The target was a DUF1643 domain-containing protein from Actinomycetota.

Target sequence: MSDVRGVTSAFTQVLSDDAVYEYRADRWWAEGPPLAFVGCNPSLITWQAGARLDPTSANCEAIARRDGYAGVTVLNLWALRGTDPRELRRHPDPIGPGWAEAFDEAVRDVGFVVGAWGTAPYCAGTRVARRRIGEVVDRLVALGLEVRCLGQTADGEPRHLSLRGVSRGALPALQPLVGRTTTP

Starting minibinder: MWTIKYKKVYKDKKGRMVLYVIVESEDGFKVINTIINYDPNLTDEQQVEKAERAFELILKELGIELKN

Modelled complex:
Amino acid sequence: MSDVRGVTSAFTQVLSDDAVYEYRADRWWAEGPPLAFVGCNPSLITWQAGARLDPTSANCEAIARRDGYAGVTVLNLWALRGTDPRELRRHPDPIGPGWAEAFDEAVRDVGFVVGAWGTAPYCAGTRVARRRIGEVVDRLVALGLEVRCLGQTADGEPRHLSLRGVSRGALPALQPLVGRTTTP
Amino acid sequence: MWTIKYKKVYKDKKGRMVLYVIVESEDGFKVINTIINYDPNLTDEQQVEKAERAFELILKELGIELKN
């Protein structure tokens, strides 16, 4: 889209025209590549003009800054905006018509993404969640991308960016997501 | 205390109307929205109007009040 390299700090979004979906959000503080994350689904209720970032967004930015990235790109398994992932089960199209195009464009030039959806997808139902996670992981593998994470849950999912119980100064290093099939 | 720094309405390669807007705070923080129409049955004018309503909704959700 537009060149943001001349901006000291910016927040960008790609949205559907009914504001039901958010396909991509970015935050930038320098020129250079962003660190790309894949969460469960977007939530915007925590950002306000001049307001503090929520803990998830703050962790995401802290990790990217620690590792030398110029920004953060946030993508999701589903583009349906909302704070309650159980709505993913009820909505007739939680993925959204622009998800695939925006997803592929956002990850075209990265070498890996950070999976960060945690167990939140299971609120949509176990079968639905496993299918969607598999679809997205398979897509990343087909695009030649590694999936990394900040640790894994007992169920083998990448940890959610909330990172409960971890202080900002002790955020984990990125590591490979282990035990997820990468076979095409 | 936010102003529209740049606003462009254009048709992308797939024929969709796109609203691209940069708003800027007094301290130079920018919010950049790209809003894309996905309803092929709307006229171009209807697509733009729908995107502008979505933009207003998003600014409200972000707590952004425009001065212009």

Nothing here was measured in a laboratory: all structures and effects on binding are computational predictions.

## Step 1: positions 50, 58 and 63

The prediction for p.Lys50His, p.Ile58Tyr and p.Gly63His together was strongly unfavorable. In the binder's helix, Lys50 had formed a salt bridge with target Asp17, and Ile58 had rested against target Leu15 and Ala19. Gly63, in a loop, had grazed target Ala49. The variant could not be placed reliably on the target. Lost charge or added bulk could have been responsible, but no mutation was tested alone.

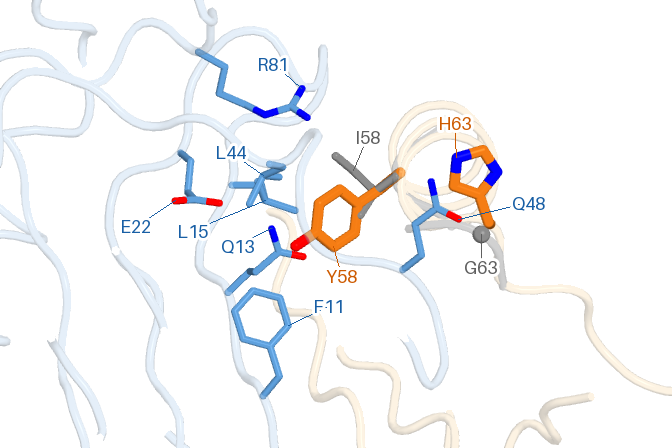
Mutations p.Ile58Tyr and p.Gly63His laid onto the earlier pose near target Leu15, Gln48 and Arg81, with old side chains gray, new ones orange and target residues blue. These views use one predicted model apiece and draw its polar contacts as dashes; a bond that most other predictions lack is treated as absent in the text.

## Step 2: position 34

For the p.Thr34Ile variant, predicted binding deteriorated sharply. Thr34, in the binder's third strand, had made backbone hydrogen bonds with target Gln13 and Leu15 and touched Val14. Isoleucine only leaned on Gln13. The pose shifted, and binder Lys14 and Arg16 lost their salt bridges to target Glu101, with Lys14 turning to Glu105. The larger, nonpolar side chain apparently disturbed the pairing between binder and target strands.

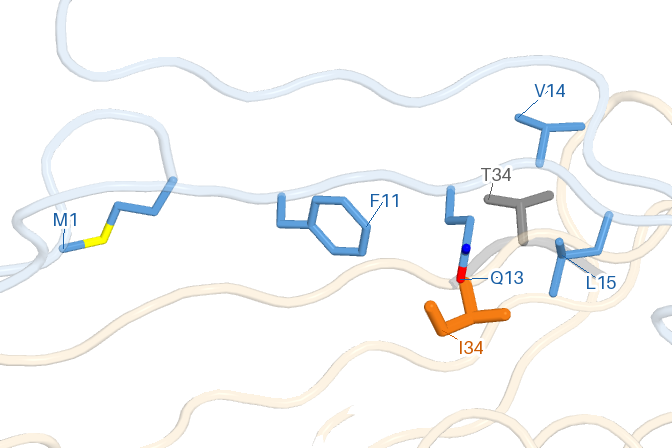
Mutation p.Thr34Ile with target Gln13, Val14 and Leu15.

## Step 3: position 30

With p.Lys30Gly present, the binder's hold was expected to loosen greatly. Lys30, on the same strand, had hydrogen-bonded to target Ser9 and Phe11 through its backbone, and the variant found no dependable pose. Glycine can make those bonds too, so its flexibility may have been the problem: side chains help keep a strand in shape.

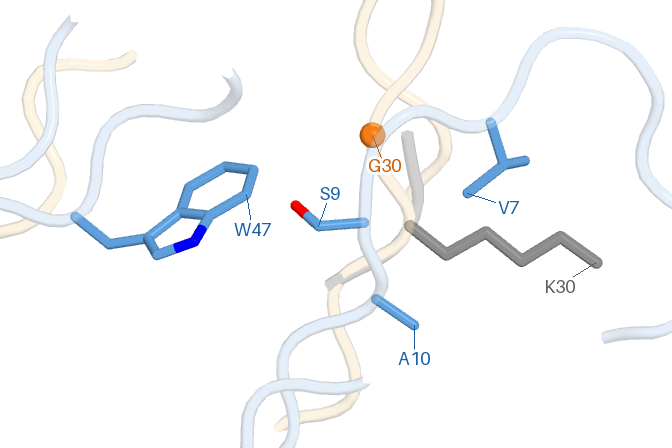
Mutation p.Lys30Gly with target Ser9, Ala10 and Trp47.

## Step 4: positions 10, 54 and 62

According to the model, p.Tyr10Ile, p.Ala54Glu and p.Leu62Trp together likely diminished binding severely. Binder Tyr10 had lacked a lasting target contact. In the helix, Ala54 had sat against target Asp17, while Leu62 had met target Trp47 and bonded to the Ala49 backbone. No clear binding arrangement emerged. Glutamate beside aspartate invites repulsion and tryptophan needs room, though neither explanation was isolated.

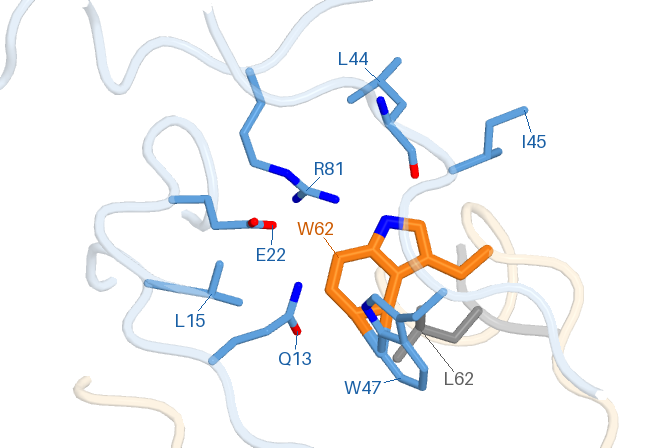
Mutation p.Leu62Trp with target Leu44, Ile45, Trp47 and Arg81.

## Step 5: position 20

The computed effect of p.Tyr20Arg was very unfavorable. Tyr20, in the binder's second strand, had made no persistent contact with the target, yet the variant's placement became uncertain. The contacts did not explain this; perhaps the binder's fold tolerated a charge there poorly.

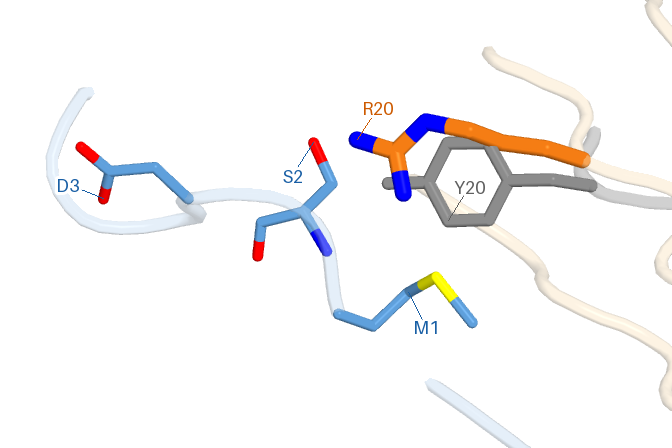
Mutation p.Tyr20Arg laid onto the earlier pose near target Met1, Ser2 and Asp3.

## Step 6: position 32

For p.Ile32Gln, predicted binding improved, and the variant became the working design. Like isoleucine, glutamine in this third-strand position made backbone hydrogen bonds with target Phe11 and Gln13 and lay against Thr12. An amide might have suited the polar neighborhood better, but the unchanged contacts offered no direct explanation.

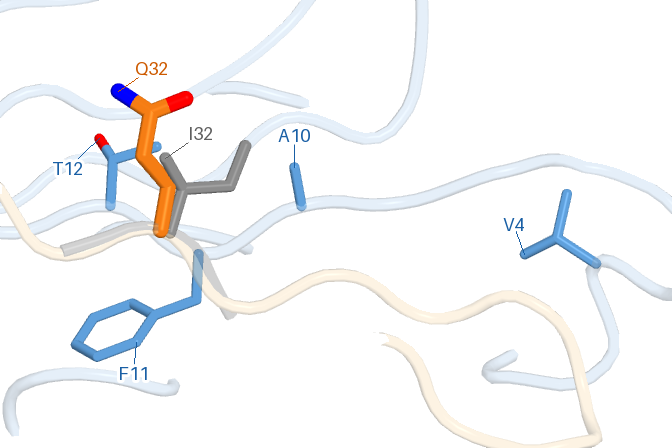
Mutation p.Ile32Gln with target Val4, Phe11 and Thr12.

## Step 7: positions 28, 32 and 38

Once p.Gly28Phe, p.Gln32Glu and p.Tyr38Arg were present, the modelled hold loosened greatly, so the working design stood. Binder Gly28 had brushed target Thr8 and Ser9, whereas phenylalanine made no lasting contact. Glu32 kept glutamine's contacts but added a charge. In the loop after the third strand, Tyr38 had nestled against target Tyr23, Pro97 and Gly98, while arginine merely skimmed Asp17. Losing that aromatic packing was a plausible cause, but the other mutations could have contributed.

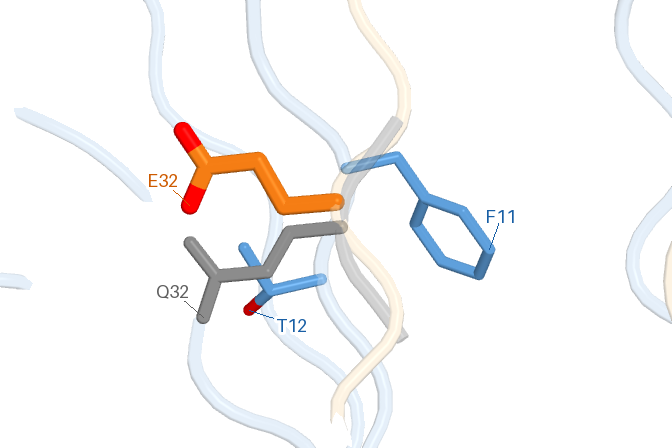
Mutation p.Gln32Glu with target Phe11 and Thr12.

## Step 8: position 54

The model indicated that p.Ala54Ile likely weakened binding by a wide margin. In the working design, this helix alanine lay against target Asp18 and Ala19; with isoleucine, no pose could be trusted. The space probably called for a small side chain, a reading also consistent with the glutamate variant in step 4.

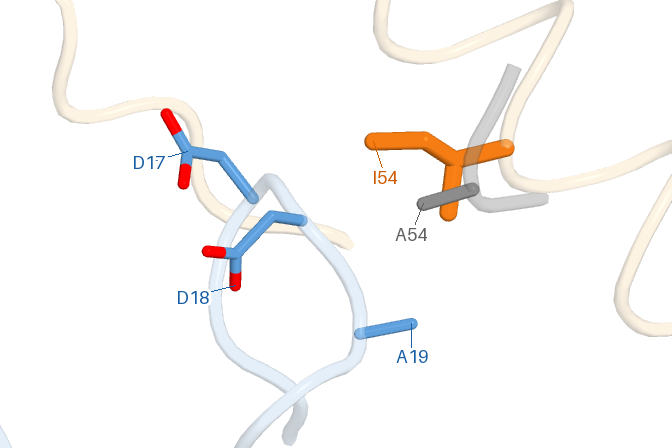
Mutation p.Ala54Ile with target Asp17, Asp18 and Ala19.

## Step 9: position 12

The forecast for p.Asp12Asn was favorable, and it joined Gln32 in the working design. Asp12, in the binder's first strand, had had no regular target partner, while asparagine lightly touched target Glu101. Removing a negative charge near that glutamate may have eased repulsion. Elsewhere, binder Tyr20 gained packing against target Ser2 and hydrogen bonds to the Ser2 and Asp3 backbone.

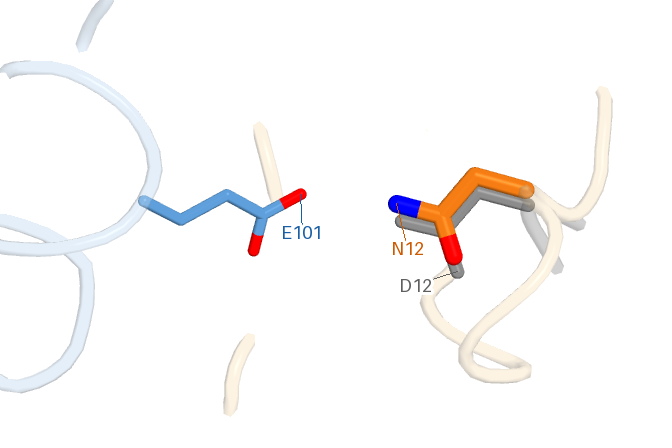
Mutation p.Asp12Asn with target Glu101.

## Step 10: position 32

For the reversion p.Gln32Ile, computed binding deteriorated steeply, and glutamine stayed. By now Gln32 also hydrogen-bonded to target Asp3 and the Val4 backbone, and rested on Val4. Isoleucine preserved the strand pairing and the Thr12 contact but lost these additions, and binder Tyr20 let go of target Ser2 and Asp3. This suggested that the amide helped secure the target's N-terminal segment, using hydrogen bonds a hydrocarbon side chain cannot make.

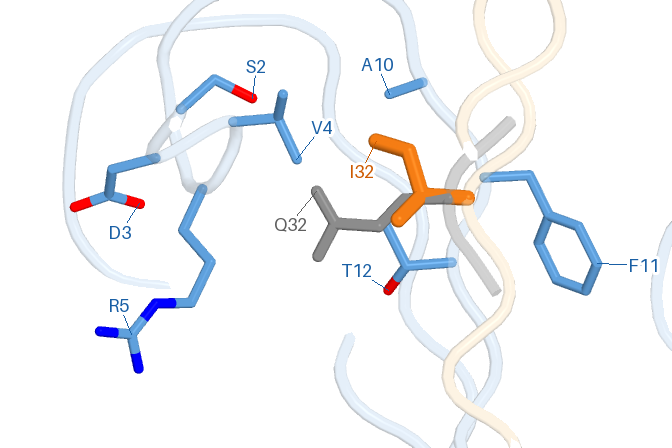
Mutation p.Gln32Ile with target Asp3, Val4, Phe11 and Thr12.

## Step 11: positions 20, 34 and 36

With p.Tyr20Thr, p.Thr34Leu and p.Ile36Asn in place, the hold was predicted to loosen drastically. Binder Tyr20 had engaged target Ser2 and Asp3, while Thr34 and Ile36 had paired with the target backbone at Gln13, Leu15 and Asp17. The variant had no convincing pose and was dropped. Leu34 echoed the larger hydrophobic side chain of step 2, and asparagine favors strands less than isoleucine does, but their effects could not be separated.

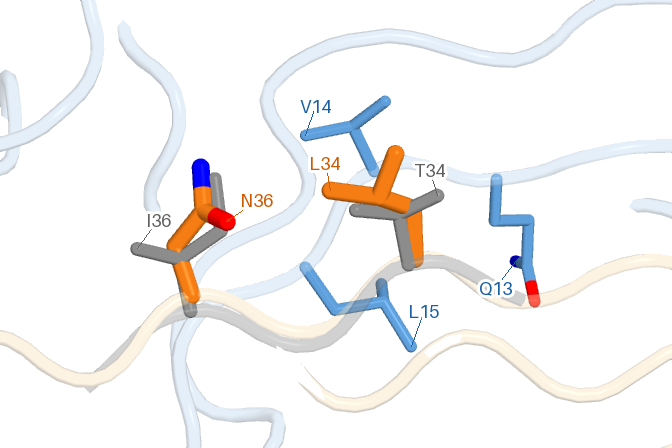
Mutations p.Thr34Leu and p.Ile36Asn with target Gln13, Val14 and Leu15.

## Step 12: positions 2, 33 and 38

By the model's account, p.Trp2Tyr, p.Asn33Leu and p.Tyr38His together likely enhanced binding, and all three entered the working design. Binder Trp2 had leaned on target Ala49, whereas tyrosine only grazed it and Trp47. Leu33 gave up asparagine's hydrogen bond to target Gln13. His38 kept target Pro97, traded Tyr23 and Gly98 for Asp18 and Tyr21, and added a backbone hydrogen bond to Asp17.

Some contacts elsewhere faded, including binder Tyr20 with target Asp3 and binder Ile35 with target Leu15. The smaller, polar ring at position 38 may have suited that acidic loop, though the gain belonged to the combination.

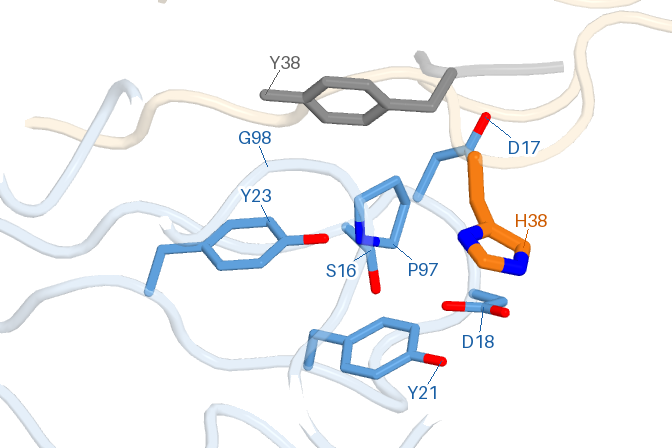
Mutation p.Tyr38His with target Asp17, Asp18, Tyr21 and Pro97.

## Step 13: position 20

The predicted effect of p.Tyr20Leu was roughly neutral, so tyrosine remained. Leucine lost the hydrogen bond to the backbone of target Ser2 and kept only a faint contact with that residue. The bond therefore seemed dispensable. Considered alongside arginine and threonine, this hinted that a sizeable hydrophobic side chain mattered more.

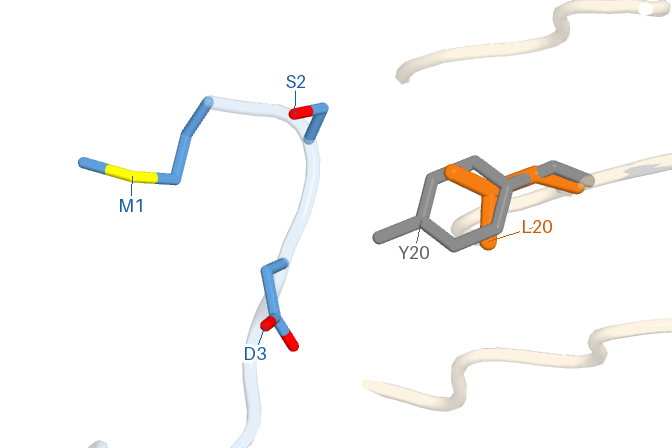
Mutation p.Tyr20Leu with target Met1, Ser2 and Asp3.

## Step 14: position 2

For p.Tyr2Phe, modelled binding persisted about unchanged, and the mutation was not kept. Tyrosine, in the binder's first strand, had brushed target Trp47 and Ala49, while phenylalanine settled against Ala49. The hydroxyl apparently mattered little at this lightly engaged position.

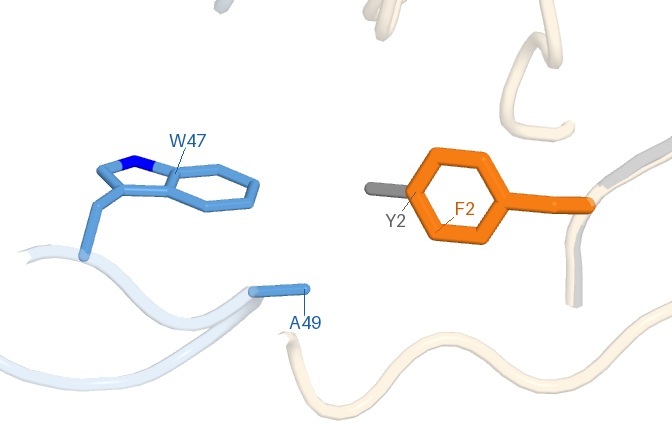
Mutation p.Tyr2Phe with target Trp47 and Ala49.

## Step 15: position 36

With p.Ile36Leu present, the binder's grip was expected to stay much the same, and isoleucine was retained. Leucine preserved the backbone bonds to target Leu15 and Asp17 and the Val14 contact, and also reached target Tyr23. Binder Asn12 and Arg16 gained interactions with target Glu101, while binder Tyr20 and Ile22 lost target Ser2. These gains and losses may have cancelled out.

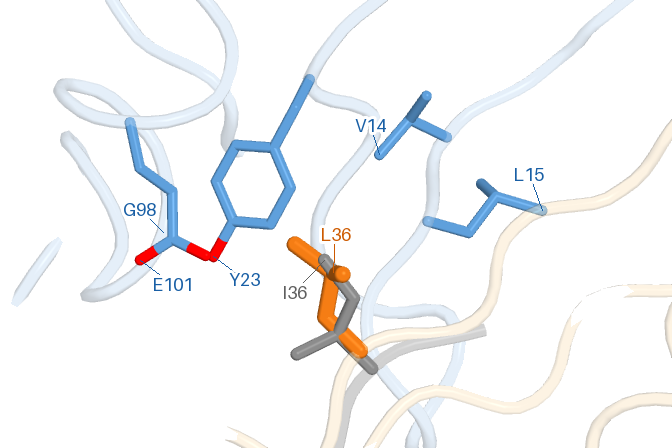
Mutation p.Ile36Leu with target Val14, Leu15 and Tyr23.

## What the predictions favored

The best design came from step 12 and carried p.Trp2Tyr, p.Asp12Asn, p.Ile32Gln, p.Asn33Leu and p.Tyr38His. Its predicted binding was far better than the starting design's, with a confidently modelled interface.

Final sequence: MYTIKYKKVYKNKKGRMVLYVIVESEDGFKVQLTIINHDPNLTDEQQVEKAERAFELILKELGIELKN

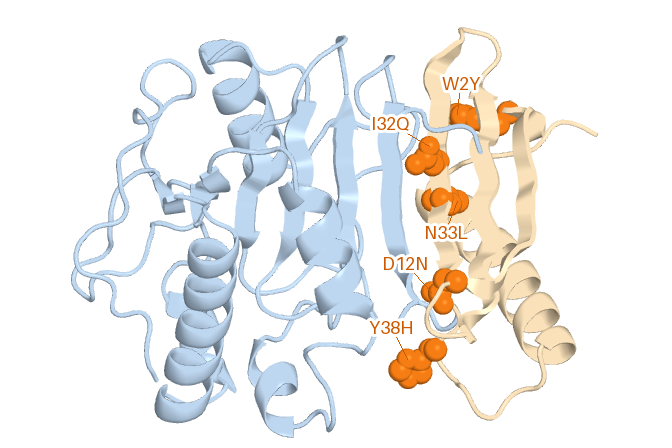
The final complex, with the target pale blue, the binder pale orange and side chains that differ from the start shown as orange spheres.

The predictions favored a binder strand pairing through positions 30, 32, 34 and 36 with the target backbone from Ser9 to Asp17. This worked best with a side chain retained at 30, glutamine at 32 reaching target Asp3 and Val4, threonine at 34, and either isoleucine or leucine at 36.

Around that strand, binder Phe29, Val31 and Leu62 gave hydrophobic cover to target Phe11 and Trp47, and binder Ile58 covered target Leu15. Binder Lys14, Lys50 and Glu61 formed salt bridges with target Glu101, Asp17 and Arg81, respectively, although none of these contacts was tested alone. The model preferred a small residue at binder position 54, neutral asparagine at 12, and tyrosine or leucine at 20. Histidine at 38 was supported only in combination.

The clearest things to avoid, by these predictions, were glycine at 30, isoleucine at 32, 34 or 54, and arginine at 20.